Mutating a minibinder against a Luteolibacter DUF393 protein

The target is a DUF393 domain-containing protein from Luteolibacter, or possibly one domain of it: MKTLRFYIHPECERCRRLSHFHRRFDWQHRIEHTTRTPATGELKPGQVVAQDIESGEYFQGHRAIQALCRTIPLYRIFLPLFWLKPVRDKLDLQLSGCVNGLCEV

The starting binder has 89 residues in three helices: GAEDLQFFANLIDGLADAIQQTRERIRRAERNGESPGRLAALKALLRYLQADHIRVRAMYRMMVREMEAAEREENSEDYRRWWREVANN

Modelled complex:
């Protein structure tokens, strides 16, 4: 049963490869991948959005990665890291559409 | 390639930053003569973060190997079929 919807920018090849890679560890088939535009607005390349299917709640920035890590059993090892501000800050910078402090349109 | 795992690499970098910040906080606490209880708590946090760093780096290295193996198999038909299904949803 799908529990998390993960929104992929249709033109981001890295995003596609990574999402396909996550399927290797999503053994319970909990993640639904889509190229539809989330209600939160259009994605910029490098941005991700996740949605809890049952509640309809959206997760952006580091919270989207956190939701992914809650959903894939092997990725749960990463969950304690989200309590650390340096971790959240690095993820939010990366996921804003900026790479290593450099922003793209 | 391993570059596709960038946000996992950033998780590990953030943990490394937290470890360094904790070391600096401990040095400051020692300089300032803060209580033994406070210093012990900071040192316990440092030990926990360092152990966690070892565990998550091991997981990350396994993920890099899996990514490289997937690329060597070059399963473009499975990838293309999956992507067609995703785009049609």
């Amino acid at each position: 049963m799908k529990t998390l919807r993960f929104y992929i920018h249709p033109e981001c090849e890295r995003c596609r490869r990574l999402s396909h890679f996550h399927r290797r560890f999503d053994w319970q088939h909990r993640i639904e991948h889509t190229t539809r535009t989330p209600a939160t607005g259009e994605l910029k390349p490098g941005q991700v959005v996740a949605q809890d299917i049952e509640s309809g709640e959206y997760f952006q920035g580091h919270r989207a990665i956190q939701a992914l890590c809650r959903t894939i059993p092997l990725y749960r090892i990463f969950l304690p890291l989200f309590w650390l501000k340096p971790v959240r800050d690095k993820l939010d910078l990366q996921l804003s559409g900026c790479v290593n402090g450099l922003c793209e349109v | 390639g391993a570059e596709d795992l960038q946000f996992f690499a950033n998780l590990i970098d953030g943990l490394a930053d937290a470890i360094q910040q904790t070391r600096e906080r401990i040095r400051r606490a020692e300089r300032n003569g803060e209580s033994p209880g406070r210093l012990a708590a900071l040192k316990a946090l440092l030990r926990y973060l360092q152990a966690d760093h070892i565990r998550v780096r091991a997981m990350y290295r396994m993920m890099v190997r899996e990514m490289e193996a997937a690329e060597r198999e070059e399963n473009s038909e499975d990838y293309r079929r999956w992507w067609r299904e995703v785009a049609n949803n």

The site has a hydrophobic stretch, including target Tyr75, Phe78, Leu81, Phe82 and Leu91, covered by binder helices 1 and 2. Alongside it, target Phe21 and Phe25 lie near the positively charged Arg14, Arg17 and Arg24. Binder helix 3 reaches across target His20 to His33 and Thr35. All structures and outcomes here are model predictions, not experimental results. Each trial mutates the best design so far, which I call the parent sequence.

1. The first trial takes binder Glu66 to Asp in helix 2. The glutamate lies against target Phe21 and Phe25 and forms a salt bridge with target Arg24. Here's what the mutation does to this binder: it lowers predicted affinity, so it is dropped. Aspartate keeps the same partners, salt bridge included, so the contacts don't explain the loss. Possibly the shorter side chain reaches them with poorer geometry.

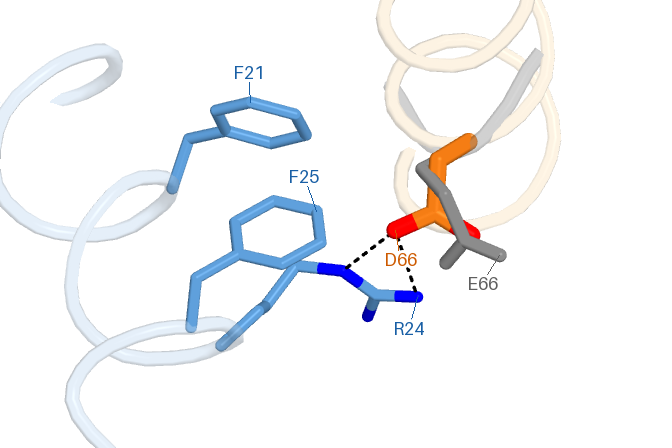
Binder Glu66 to Asp, with the old side chain in gray, the new one in orange, and target Phe21, Arg24 and Phe25 in blue. Each close-up shows one of several predicted models, with close polar atoms joined by dashes; a bond that most other predictions lack is treated as absent in the text.

2. Next come binder Leu5 to His in helix 1 and Glu66 to Met. Both old residues touch target Phe21, and the glutamate also engages target Phe25 and Arg24. Computed against the parent sequence, the pair is negative for binding and is not kept. Histidine still meets target Phe21, while methionine settles against target Phe25 and Trp27 without the salt bridge. The lost charge pair could be responsible, as could a more polar residue against the phenylalanine.

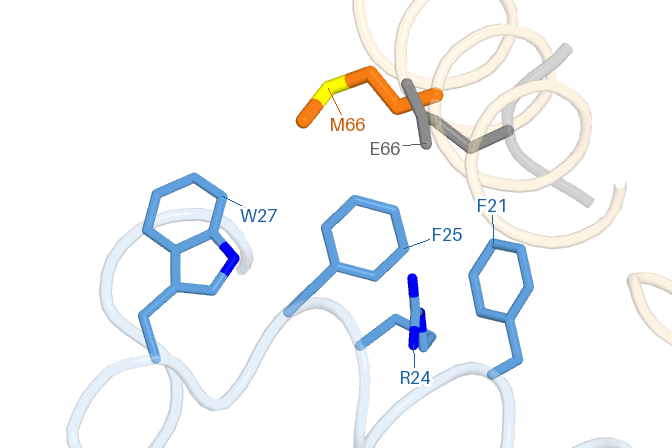
Binder Glu66 to Met, with target Phe21, Arg24, Phe25 and Trp27.

3. This trial combines binder Leu15 to Tyr in helix 1 with Trp82 to Leu in helix 3. The leucine touches target Leu81, and the tryptophan spreads over target Ser19, His20, Arg23 and His33. The pair is predicted to be a large setback, so the parent sequence stays. Tyrosine keeps the old contact and adds a hydrogen bond to the backbone of target Ile77, but binder Leu82 finds no lasting partner. I suspect leucine cannot replace the broad indole ring, though neither mutation is tested alone.

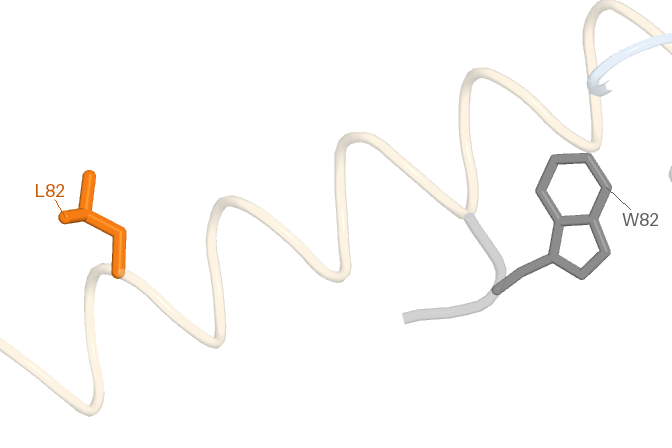
Binder Trp82 to Leu, with the old binder overlaid on the new pose and no target residue near enough to draw.

4. Now the binder gets Asp4 to Trp in helix 1 and Ala70 to Ile in helix 2. The aspartate forms salt bridges with target Arg14 and Arg17, and the alanine touches target Arg24. This variant is expected to bind much more loosely than the parent sequence and is discarded. Tryptophan rests on target Arg17 but replaces neither salt bridge, while isoleucine touches target Phe21 and Arg24. Removing an acid from beside the arginines is a plausible cause, even though binder Glu74 now pairs with target Arg17. The isoleucine's bulk may also contribute.

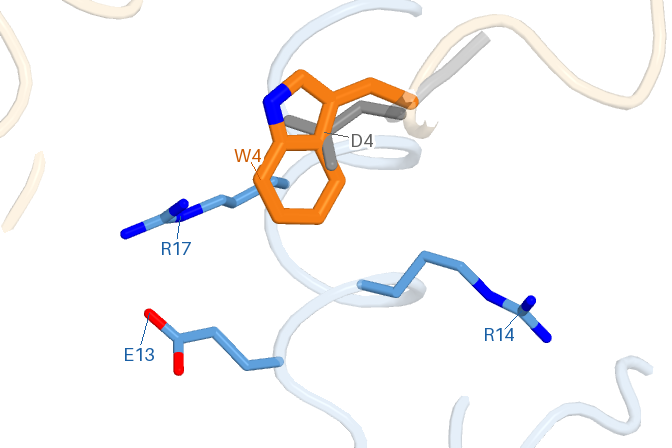
Binder Asp4 to Trp, with target Glu13, Arg14 and Arg17.

5. Binder Asp4 to Asn comes with Phe8 to Ile, both in helix 1. The aspartate pairs with target Arg14 and Arg17, and the phenylalanine sits among target His22, Tyr75 and Phe78. Together the mutations lower predicted affinity, and neither is carried forward. Asparagine only grazes the arginines, and isoleucine retains just target Phe78. A neutral amide cannot form a salt bridge, and a smaller aliphatic group covers less of the aromatic cluster, so either change could account for the result.

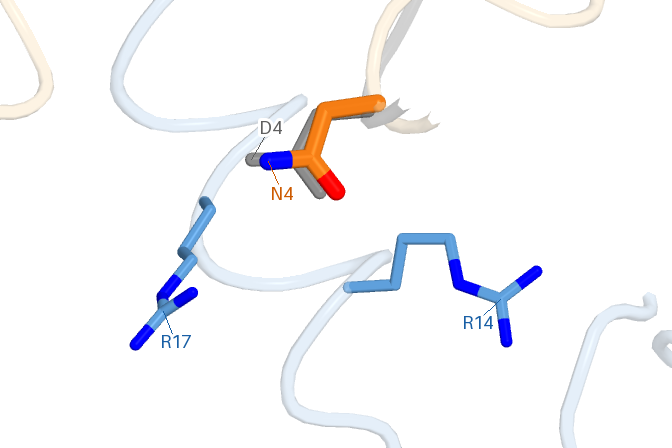
Binder Asp4 to Asn, with target Arg14 and Arg17.

6. In helix 3, binder Tyr79 to Gly removes a ring that lies against target Arg16 and His20. Against the parent sequence, the computed outcome is positive for binding, and this becomes the new parent sequence. Glycine only brushes target His20 and Arg23, but the contacts of helix 2 change. Binder Glu74 gains a salt bridge with target Arg16, binder Glu73 reaches target Arg24, and binder Ala70 meets target Phe21 as binder Glu66 leaves it. My reading is that the tyrosine was keeping its neighbors from settling onto the target.

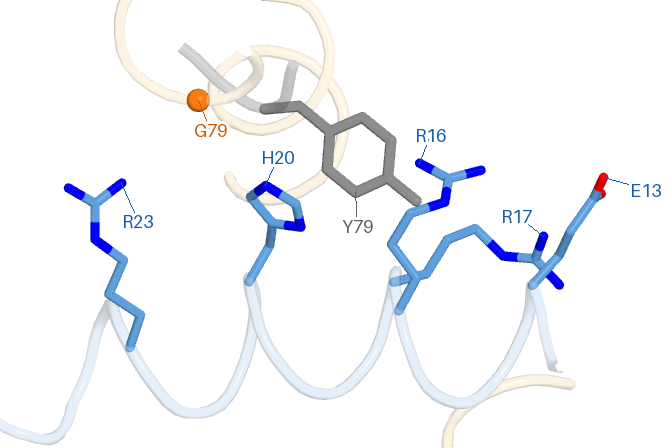
Binder Tyr79 to Gly, with target Glu13, Arg16, Arg17, His20 and Arg23.

7. This trial pairs binder Leu11 to Met in helix 1 with Ala70 to Val. The leucine contacts target Phe78, Phe82 and Leu91, and the alanine now touches target Phe21. The pair is likely an improvement in modelled binding, and both mutations join the parent sequence. Methionine keeps the leucine's partners and adds target Val87, while valine covers target His20 as well as Phe21. Elsewhere, binder Glu3 and Asp4 gain contact with target Arg14, and binder Met67 with target Arg17. Both substitutions may fill spare room, but their shares cannot be separated.

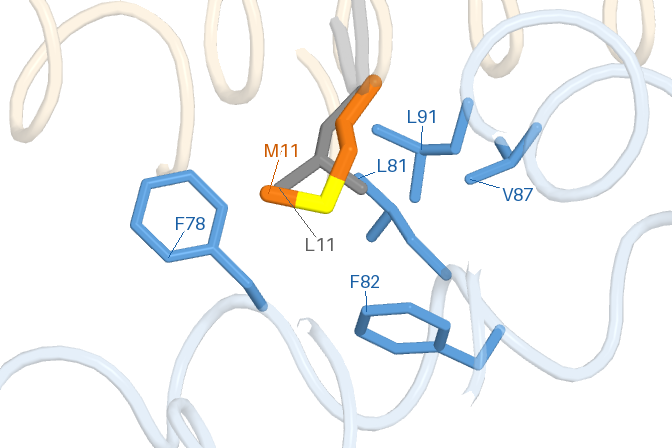
Binder Leu11 to Met, with target Phe78, Leu81, Phe82, Val87 and Leu91.

8. Binder Ala87 to Ser changes a residue near the end of helix 3 that hardly reaches target Thr35. The variant is predicted to bind on par with the parent sequence and is not adopted. Serine makes the same faint contact, so its hydroxyl probably has little to work with at this edge.

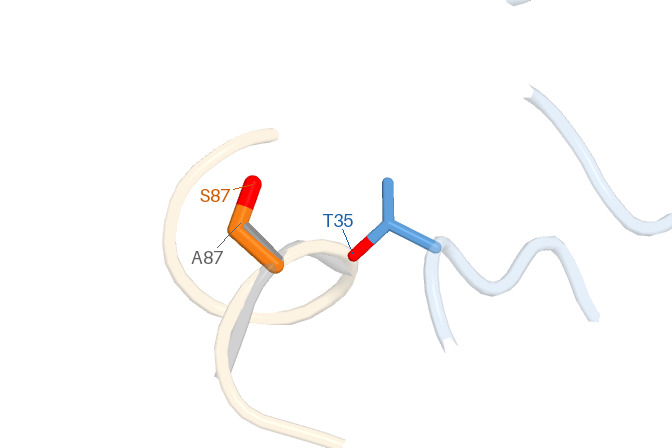
Binder Ala87 to Ser, with target Thr35.

9. Here the mutations are binder Gln6 to Arg in helix 1 and Met59 to Phe in helix 2. The glutamine touches target Gln94, and the methionine lies on target Leu74, Ile77 and Phe78. They leave predicted affinity about unchanged, so the parent sequence stands. Each new side chain keeps its predecessor's partners, which suggests that arginine's long stem and phenylalanine's ring supply comparable packing.

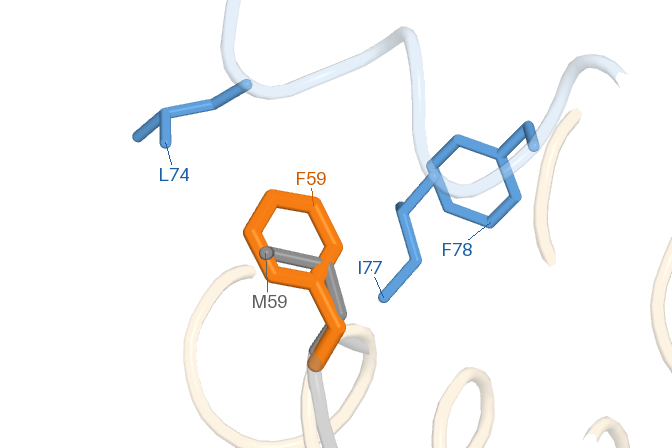
Binder Met59 to Phe, with target Leu74, Ile77 and Phe78.

10. Binder Ala51 to Arg alters a helix 2 position with no consistent target contact. Computed against the parent sequence, it is flat for binding and is left out. Arginine finds no stable partner either, so the added length and charge presumably stay outside the interface.

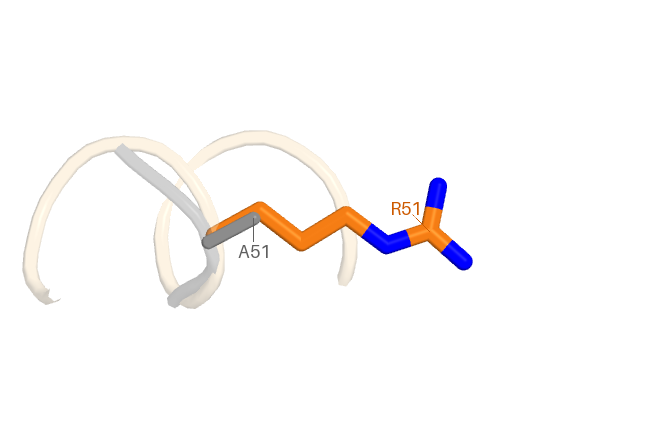
Binder Ala51 to Arg, with no target residue near enough to draw.

11. Binder Glu3 to Arg reverses a charge at the start of helix 1, where the glutamate leans on target Arg14. The prediction is a wash, and the glutamate stays. The new arginine only skims target Arg14. Unlike binder Asp4 next door, the glutamate has no salt bridge to lose, which may be why the reversal is tolerated.

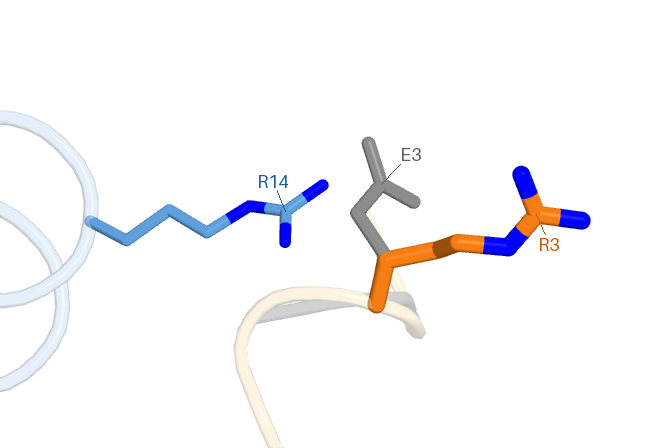
Binder Glu3 to Arg, with target Arg14.

12. Binder Met63 to Asn changes a helix 2 residue that spans target Phe21, Tyr75 and Phe78. This binder is expected to be far looser than the parent sequence, so methionine is retained. Asparagine reaches only target Phe21, and the salt bridge between binder Asp4 and target Arg14 also disappears. The likely problem is that a short polar amide leaves space unfilled among the aromatic rings and is costly to bury there.

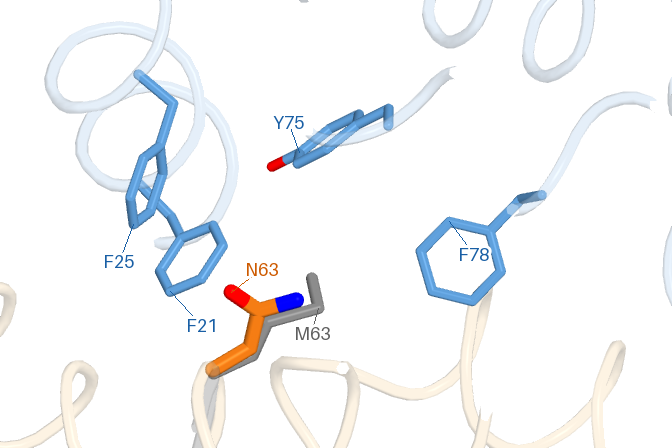
Binder Met63 to Asn, with target Phe21, Phe25, Tyr75 and Phe78.

13. Binder Gln21 to Glu in helix 1 is tried with Ala87 to Ser. The old residues make glancing contact with target Pro86 and Thr35, respectively. The pair keeps predicted affinity about where it was and is not taken up. Both contacts remain marginal, as one might expect for similarly sized replacements at the rim.

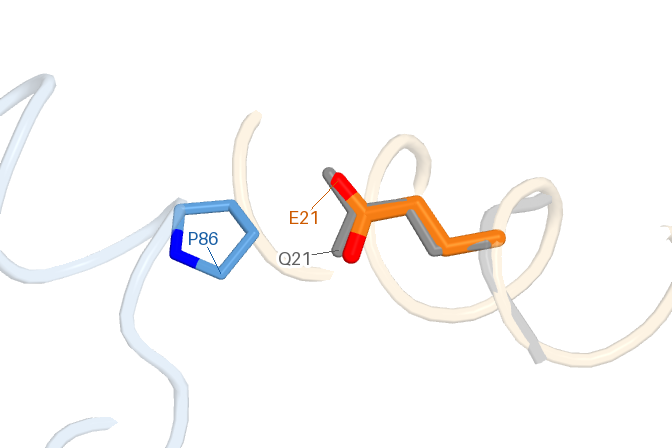
Binder Gln21 to Glu, with target Pro86.

14. Binder Asp13 to Phe replaces a helix 1 acid that rests against target Lys90. Relative to the parent sequence, the computed effect on binding is flat, and the aspartate remains. Phenylalanine rests against the same lysine. The parent sequence's salt bridge to that lysine comes from binder Asp17, so the charge at position 13 may be dispensable.

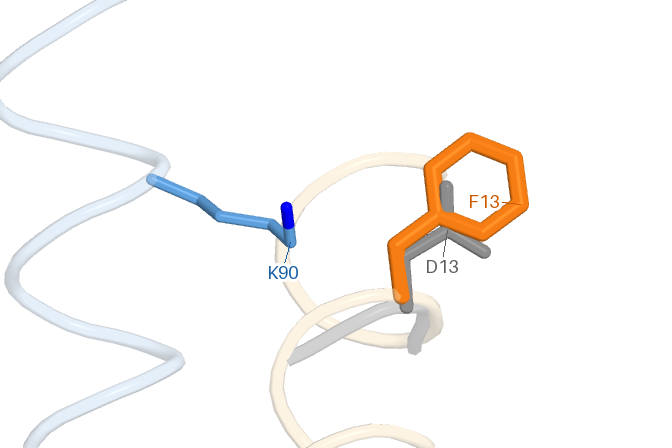
Binder Asp13 to Phe, with target Lys90.

15. Binder Trp83 to Tyr changes a helix 3 ring that touches target Ile8, Arg16, His20 and Thr35. It is likely a wash for modelled binding, so the parent sequence keeps tryptophan. Tyrosine holds on to target Arg16 alone. Elsewhere, binder Phe7 gains target Val48 and binder Val70 gains target Arg24, while binder Glu74 loses some packing and comes near the like charge of target Glu13. These contacts don't readily explain why so little changes overall.

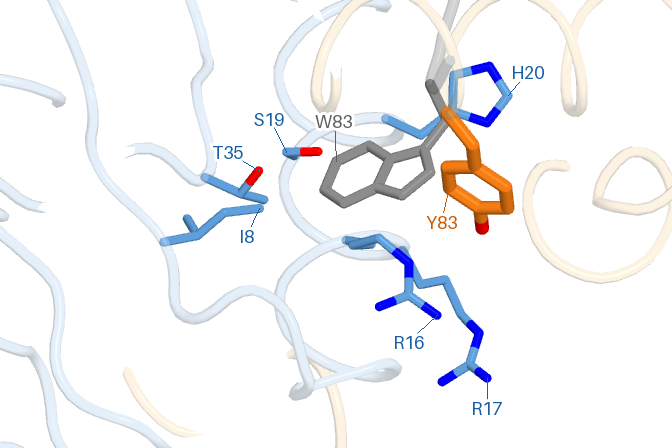
Binder Trp83 to Tyr, with target Ile8, Arg16, Arg17, Ser19, His20 and Thr35.

16. Binder Met59 to Phe is now combined with Ala87 to Ser. The methionine contacts target Leu74, Ile77 and Phe78, and the alanine just brushes target Thr35. The variant is predicted to bind about as tightly as the parent sequence, which is kept. Both positions retain their partners, again suggesting that either hydrophobic side chain suits position 59 and that the serine adds little.

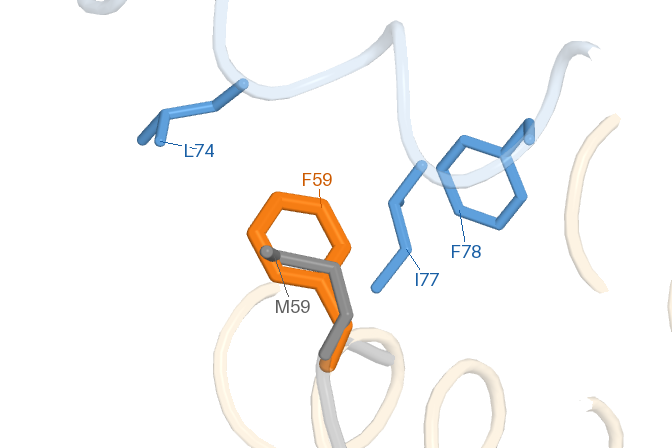
Binder Met59 to Phe, beside target Leu74, Ile77 and Phe78.

The best design overall comes from trial 7 and carries Leu11 to Met, Ala70 to Val and Tyr79 to Gly. It is predicted to bind far better than the starting binder, and its interface is modelled with confidence.

Its sequence is: GAEDLQFFANMIDGLADAIQQTRERIRRAERNGESPGRLAALKALLRYLQADHIRVRAMYRMMVREMEAVEREENSEDGRRWWREVANN

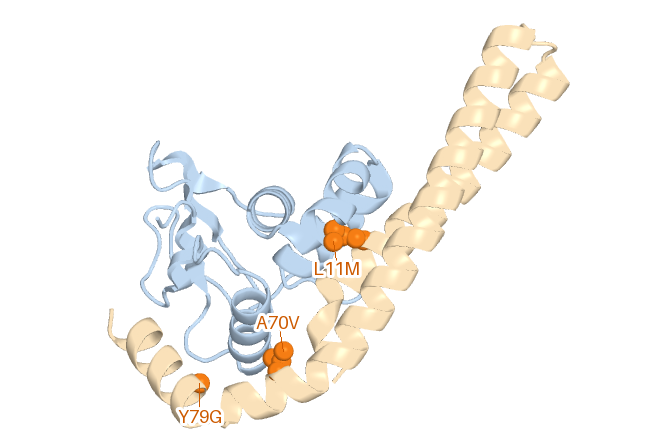
The whole final complex, with the target in pale blue, the binder in pale orange and the side chains that differ from the start as orange spheres.

So what does this target want? The predictions favor a hydrophobic binder face built from Phe7, Phe8, Met11, Met59 and Met63, covering target Phe78 and the surface around it. The clearest case is binder position 63, where long, nonpolar methionine does far better than asparagine. Position 59 accepts methionine or phenylalanine. Methionine at 11 and valine at 70 are favored as a pair, and the case for an aromatic ring at 8 also rests on a double mutation.

Around that core, the predictions favor acids facing the target's arginines. Binder Asp4 pairs with target Arg14 and Arg17, and both variants lacking it fare worse, though each carries another mutation. Binder position 66, opposite target Arg24, prefers glutamate to aspartate. In the final model, binder Glu73, Glu74 and Asp78 add further salt bridges along this basic surface.

On binder helix 3, the predictions favor glycine over tyrosine at 79, where the final model has a backbone hydrogen bond to target His20. They probably favor keeping tryptophan at 82, while position 83 tolerates tyrosine. They argue against putting a short polar group in the aromatic core or shortening Glu66, and more tentatively against removing the salt-bridging acids. The substitutions tried at binder positions 3, 6, 13, 21, 51 and 87 make little predicted difference.